# A minibinder against recombination protein RecR

The target was recombination protein RecR.

Target sequence: MLPLASLIKELADLIIECEVCGNLDTKSPCSICTNPKRDTKLLCVVEELGDLWAFEKGSIYSGLYHVLGGRLSAINGIGPKELNLDTILERVTKSKVEEIIIAINPTLEGQVTAQYIIELLKNLNVKISRLACGIPMGGEIDYLDEGTLRIALTSRQDIK

Starting binder sequence: HHNHEERRRRQLLEIAKAMKFIKQLNGRLNDAKNDYEYVTREIERVKDVDLALAAELRQRKADLAARMPHLEARIEAAQAELMRLIAEYMAQ

Predicted starting complex, target first:
Amino acid sequence: MLPLASLIKELADLIIECEVCGNLDTKSPCSICTNPKRDTKLLCVVEELGDLWAFEKGSIYSGLYHVLGGRLSAINGIGPKELNLDTILERVTKSKVEEIIIAINPTLEGQVTAQYIIELLKNLNVKISRLACGIPMGGEIDYLDEGTLRIALTSRQDIK
Amino acid sequence: HHNHEERRRRQLLEIAKAMKFIKQLNGRLNDAKNDYEYVTREIERVKDVDLALAAELRQRKADLAARMPHLEARIEAAQAELMRLIAEYMAQ
């Protein structure tokens, strides 16, 4: 009892949500947002903190993040006001972001959420890109689902 | 002293991350369950009226059914990781 209660108190005292991007850290703005080596012109929009941590674990991304806190869902009553969606516009304008990378899961809700972001930013002079979908490394074509194959085919790249 | 305190802060941060991750996964699972129930009712409502919509809803239902066991497995793994992190913290 007492050790668990002490742990909960220590967590509450020490852990804070970043006021800029929504990451968890011991300070706000967080260690990512305050890192001078980060490319402040790139903004990667993710659904949830787990997605941010996946990119960080791989050390594959050098820009900043914007954590939505979920995805749009009419069925579950999740609209733009329940998420950090409309704040993207202000952040992009204020920080002079040059590229928004939409790193949202390719689900039905994710497509709706991505489309909302595209529409929100359509009048801004900013590059909008989305994570590529394709055949996983080591994948065999005959074991892939129809949707994965369709997207991979339509996203094919010329060699010559 | 200083290194010990920094190690504790890092461990607490990892515990907080694990807790948040489990909460987010549980949220996704709950949303998927609600969607599944909604889609099931909608299929029955439209199956004789709008065949194209019914087919679309059946695909969505199948996708949801495939997602839920994966979410449950991820939650189980995340809970095990949280327990490991807490045990490590408490042992020092």

All structures and outcomes here were computed rather than measured, so experiments might show different effects on binding.

## Helix 1 and the target's nonpolar surface

The first mutant carried L12R, in the binder's helix 1, where leucine had rested against target E10, L11 and L14. It scored far below the starting design and could not be placed reliably on the target. A charged side chain probably suited this largely nonpolar site poorly, despite the nearby glutamate.

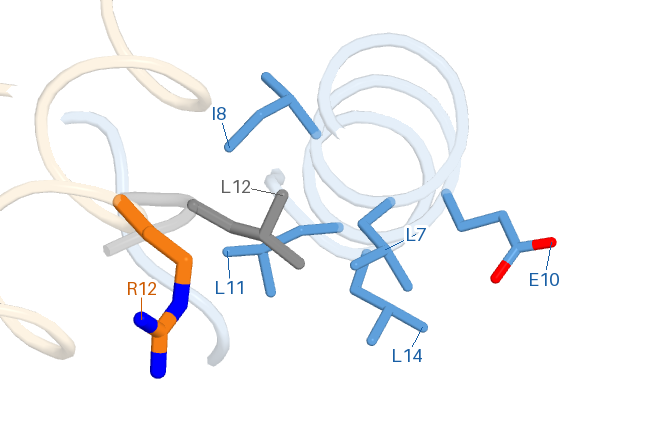
L12R beside target E10, L11 and L14, with the old side chain in gray, the new one in orange and target residues in blue. Throughout, dashed lines are the polar contacts of just the one model drawn; only those that persist from model to model count as bonds in the text.

K20Y replaced a helix 1 lysine lying against target L24, L49 and W53. The modelled interface was essentially unchanged. Tyrosine touched the same residues, suggesting that its ring could substitute for lysine's hydrocarbon stem.

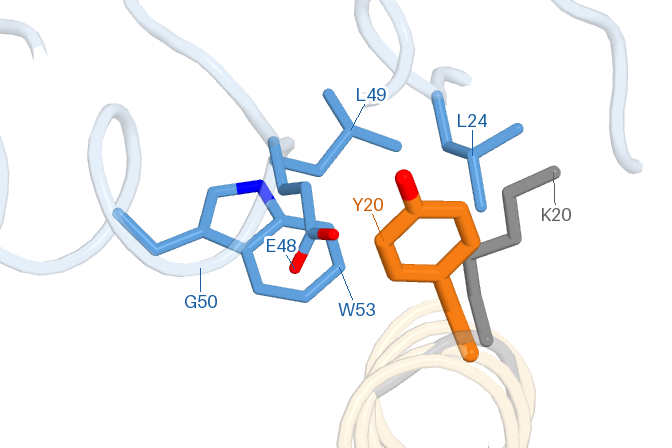
K20Y with target L24, L49 and W53.

A16Y+F21L altered an alanine touching target I15 and a phenylalanine touching target G50. This mutant was a much poorer predicted binder, with no dependable docking arrangement. Tyrosine may have crowded I15, or leucine may have covered G50 less well, but the edits were not separated.

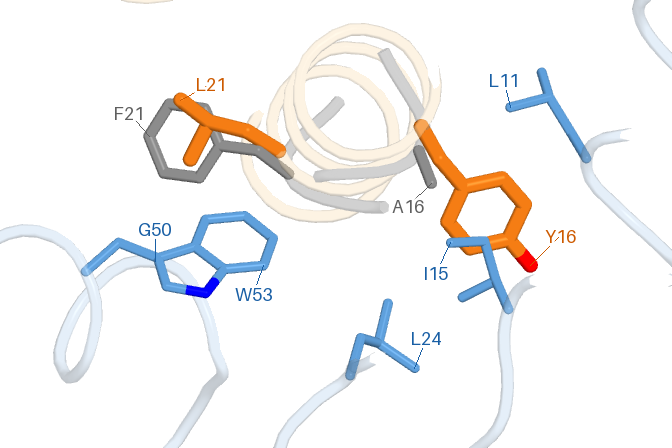
A16Y+F21L near target I15, G50 and W53.

## The middle of helix 1 and the adjoining helix 2

Binder R28, which formed a salt bridge with target D51 but lay near the positive target R71, was changed in R28Q. The mutant scored level with the starting design. Glutamine only grazed R71, and binder K20 gained a salt bridge with target E17. The lost attraction and the relieved repulsion may have cancelled.

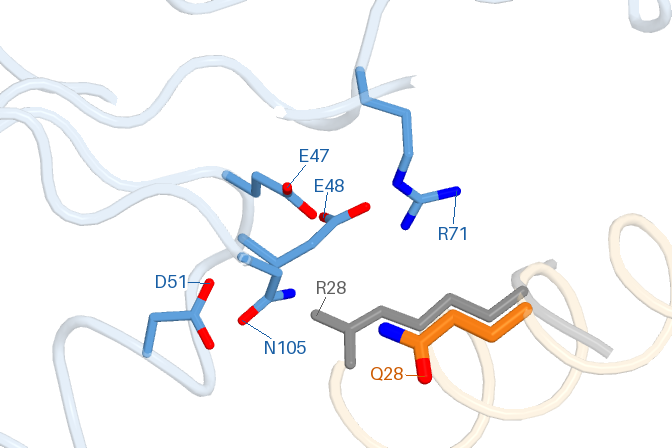
R28Q among target E48, D51 and R71.

K20Q+R60Y changed the lysine on target L24, L49 and W53, along with a helix 2 arginine that touched target L108 and paired with target E109. The modelled interface improved, and this mutant became the running best. Binder Q20 kept L24 and L49, while Y60 lay against L108 and E109 and hydrogen-bonded to the latter. Binder R67 took up a salt bridge with E109, and binder H70 reached target Y143. Closer engagement of helix 2 was a plausible cause, although this comparison alone could not credit either edit.

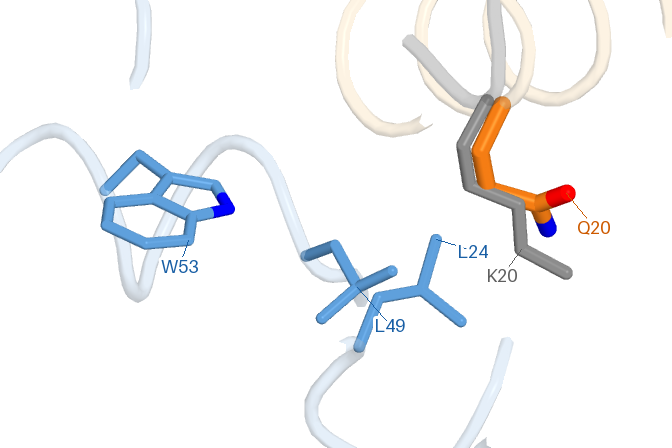
K20Q with target L24, L49 and W53.

Q24E placed a negative charge on a binder glutamine that had touched target E48. It outperformed the running best in silico and was carried forward. Although close to the like charge of E48, the glutamate contacted E48 and L49 and hydrogen-bonded to the target backbone at L49 and G50. Binder Q20 also reached target W53. Exposed backbone NH groups at the start of a helix are good partners for a carboxylate, which probably outweighed the repulsion here.

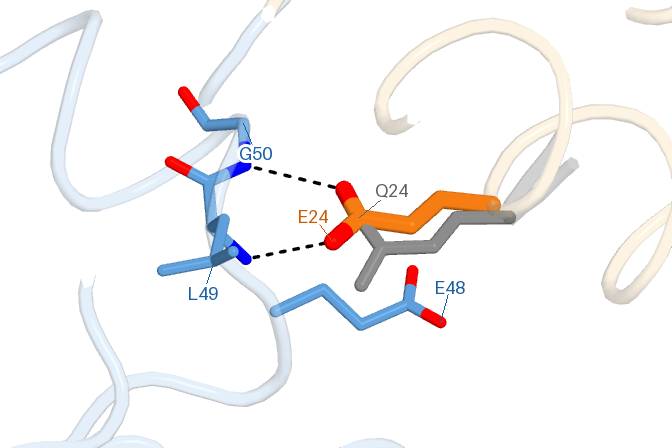
Q24E beside target E48, L49 and G50.

Q20K restored lysine where the binder's glutamine now touched target L24, L49 and W53. Predicted binding hardly moved, so Q20 stayed. Lysine made the same contacts. This indifference suggested that R60Y had supplied the earlier joint gain.

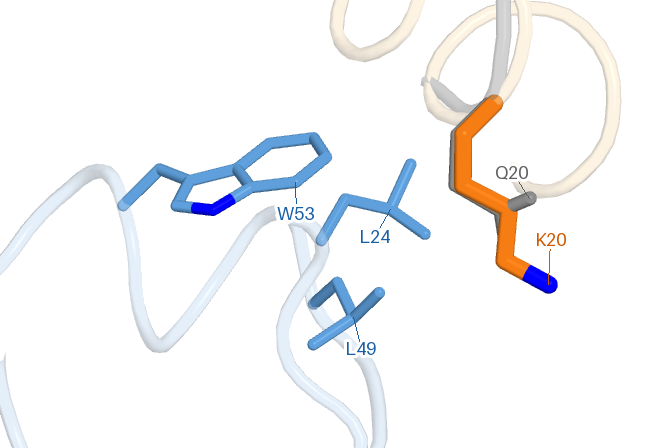
Q20K with target L24, L49 and W53.

In E24K, lysine replaced the binder glutamate that lay beside target E48 and bonded to the backbone of L49 and G50. The mutant underperformed severely in silico, and its position on the target became uncertain. Lysine cannot accept hydrogen bonds through its side chain, so the backbone interaction apparently mattered more than complementing the charge of E48.

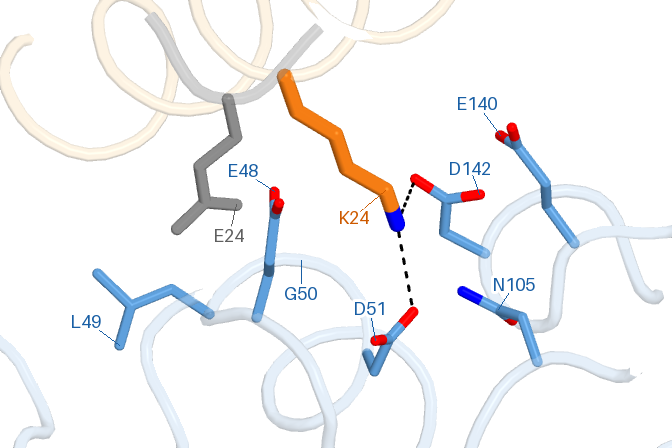
E24K near target E48, L49, G50 and D51.

## Helix 1 along target I15, L24 and W53

K17Y put an aromatic ring in place of a binder lysine resting on target W53. This mutant was predicted to bind more weakly than the running best. Tyrosine touched W53 and L24 and hydrogen-bonded to the L24 backbone, while binder I15 and M90 gained contacts with target L7 and L4, respectively. However, binder R9 and L12 lost target L14, and binder L13 lost target I15. The ring may have shifted the helix away from established packing.

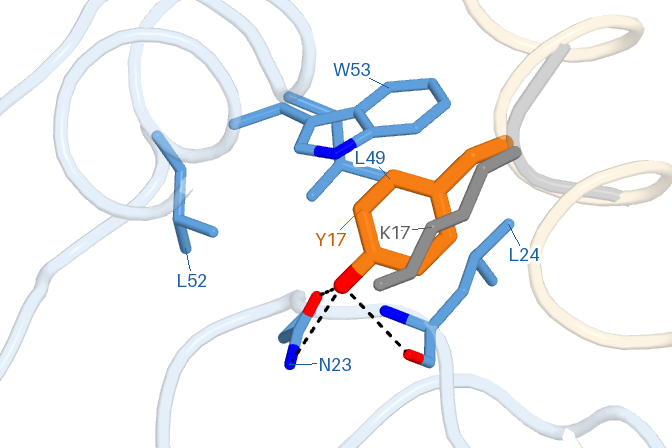
K17Y beside target L24 and W53.

A16G removed the binder methyl group that touched target I15. The mutant scored about the same as the running best and was not kept. Glycine only brushed target L11 and I15, and binder R8 and R9 lost their respective contacts with target E10 and L14. The methyl group seemed to contribute little.

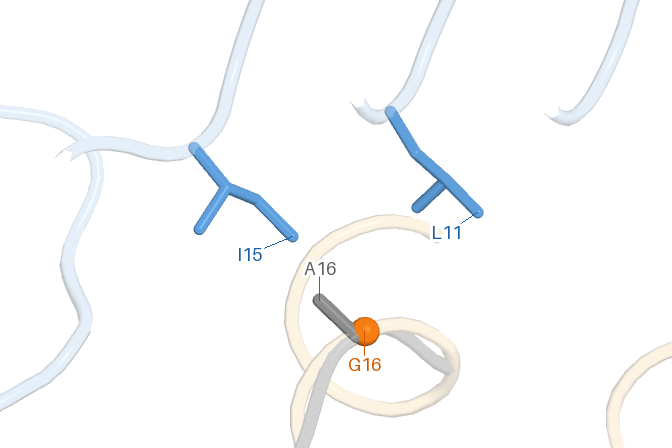
A16G with target L11 and I15.

Binder L13, which lay against target I15 and D25, became histidine in L13H. The modelled interface deteriorated. Histidine kept both neighbours and added a hydrogen bond to the backbone of target L24, while binder R8 lost its salt bridge with target E10. A polar ring was probably a poorer partner than leucine for the nonpolar I15.

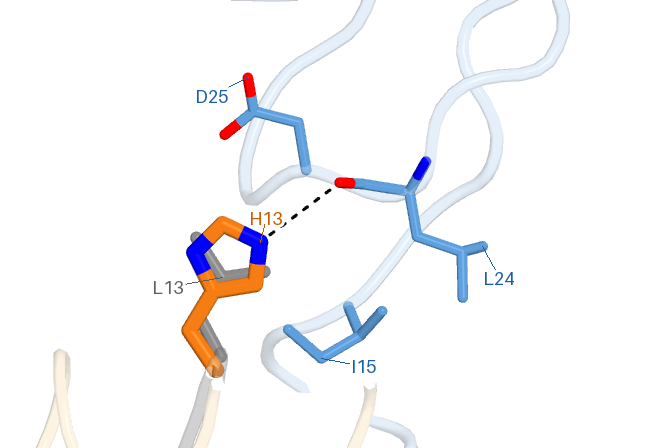
L13H with target I15, L24 and D25.

## Contacts near target N76 and E109

D35S shortened a helix 1 aspartate that touched target I75, hydrogen-bonded to target N76 and sat near the negative target E109. The mutant was a better predicted binder and became the running best. Serine preserved the I75 and N76 contacts without the charge. Binder D31 traded its salt bridge with target R71 for a backbone hydrogen bond with N76, and binder Y60 gained packing against E109. Relief of the repulsion from E109 was the likely benefit.

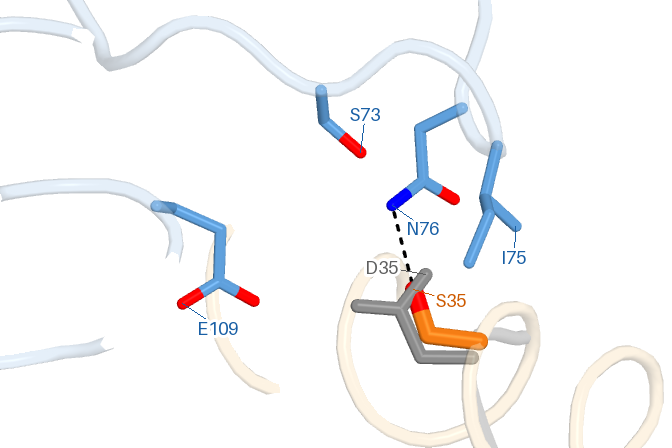
D35S among target I75, N76 and E109.

## Contacts along both binder helices

L13N+L64V changed the helix 1 leucine on target I15 and D25 and a helix 2 leucine that only skimmed target E109. It scored below the running best. Asparagine scarcely reached I15, and valine made no lasting target contact. Binder R9 lost target L14 and binder S35 lost target I75, although binder I15 gained target L7. Weaker nonpolar packing at position 13 would agree with L13H, but L64V could also have contributed.

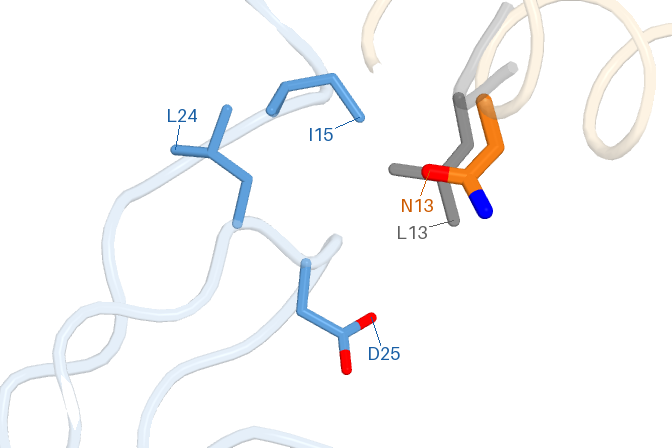
L13N with target I15, L24 and D25.

R8Q neutralized a helix 1 arginine that formed a salt bridge with target E10. The mutant neither gained nor lost appreciably in silico, and R8 was retained. Glutamine had no persistent target contact, implying that the bridge was dispensable.

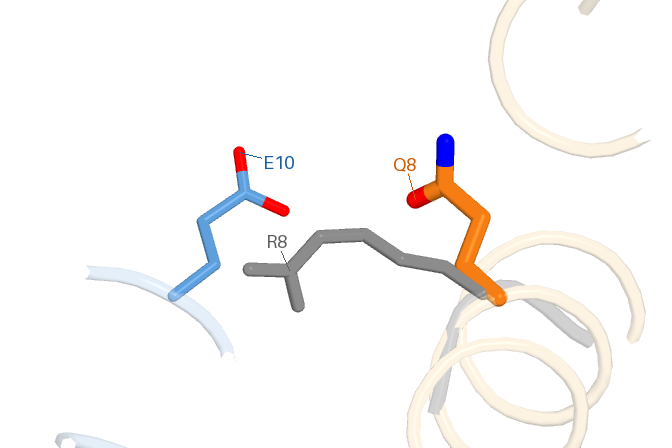
R8Q beside target E10.

E24M substituted methionine for the binder glutamate next to target E48, again removing the side chain bonded to the L49 and G50 backbone. Predicted binding was much weaker. Methionine touched E48 and G50 but formed neither hydrogen bond. Binder R28 and D31 regained salt bridges with target D51 and R71, respectively, while D31 lost its backbone bond with target N76, and binder S35 lost both I75 and N76. As with lysine, the missing backbone bonds probably explained the decline, here by letting the helix shift.

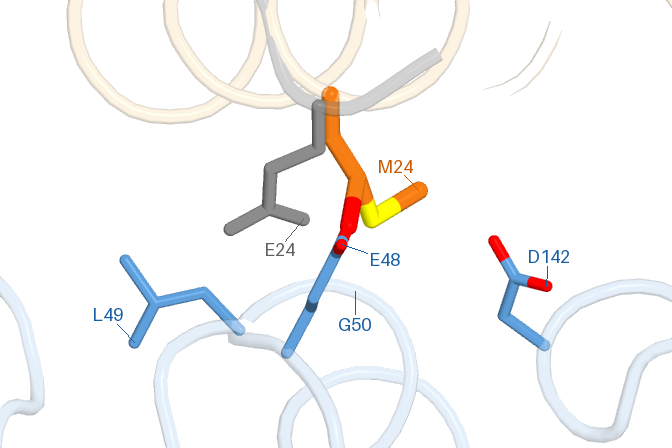
E24M with target E48, L49 and G50.

Near the end of helix 2, M90I replaced a methionine touching target L2, P3 and L7. The modelled interface was comparable to that of the running best, which stayed in place. Isoleucine retained only P3, binder Y89 gained packing against target E10, and binder R8 lost its bridge to E10. Methionine's longer reach appeared unnecessary.

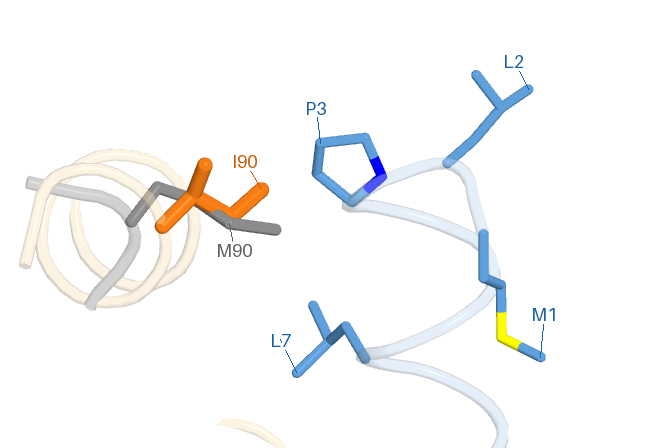
M90I with target L2, P3 and L7.

## The resulting interface

The best design overall carried K20Q+Q24E+D35S+R60Y. It scored far above the starting design, and its interface was predicted with confidence.

Final binder sequence: HHNHEERRRRQLLEIAKAMQFIKELNGRLNDAKNSYEYVTREIERVKDVDLALAAELRQYKADLAARMPHLEARIEAAQAELMRLIAEYMAQ

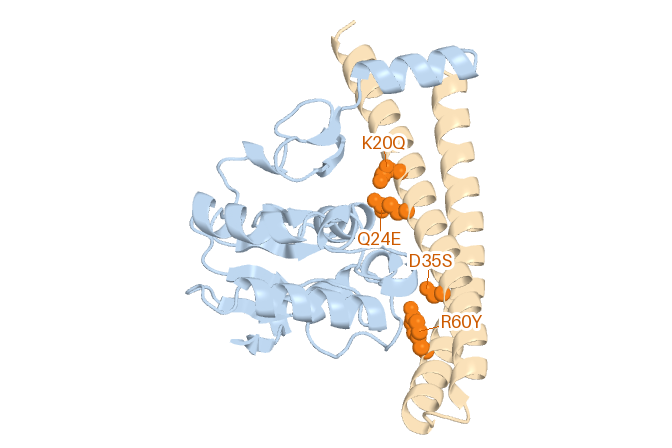
The final complex, with the target in pale blue, the binder in pale orange and side chains that differ from the start as orange spheres.

Against RecR, the predictions favored a binder anchored by both nonpolar packing and backbone hydrogen bonds. Leucines at binder positions 12 and 13 covered target L11, L14 and I15, and glutamate at position 24 engaged the backbone of target L49 and G50. Position 35 was best served by a small, neutral hydrogen-bonding side chain toward target N76. Position 60 appeared to prefer tyrosine, which could both lie against target L108 and bond to E109. Binder positions 8, 20, 28 and 90 tolerated the substitutions tried, and position 16 tolerated glycine.

The predictions argued against arginine at binder position 12, polar replacements at 13, tyrosine at 17, lysine or methionine at 24, a negative charge at 35, and the combination A16Y+F21L. They favored preserving the packing and backbone bonds over adding contacts or simply pairing opposite charges.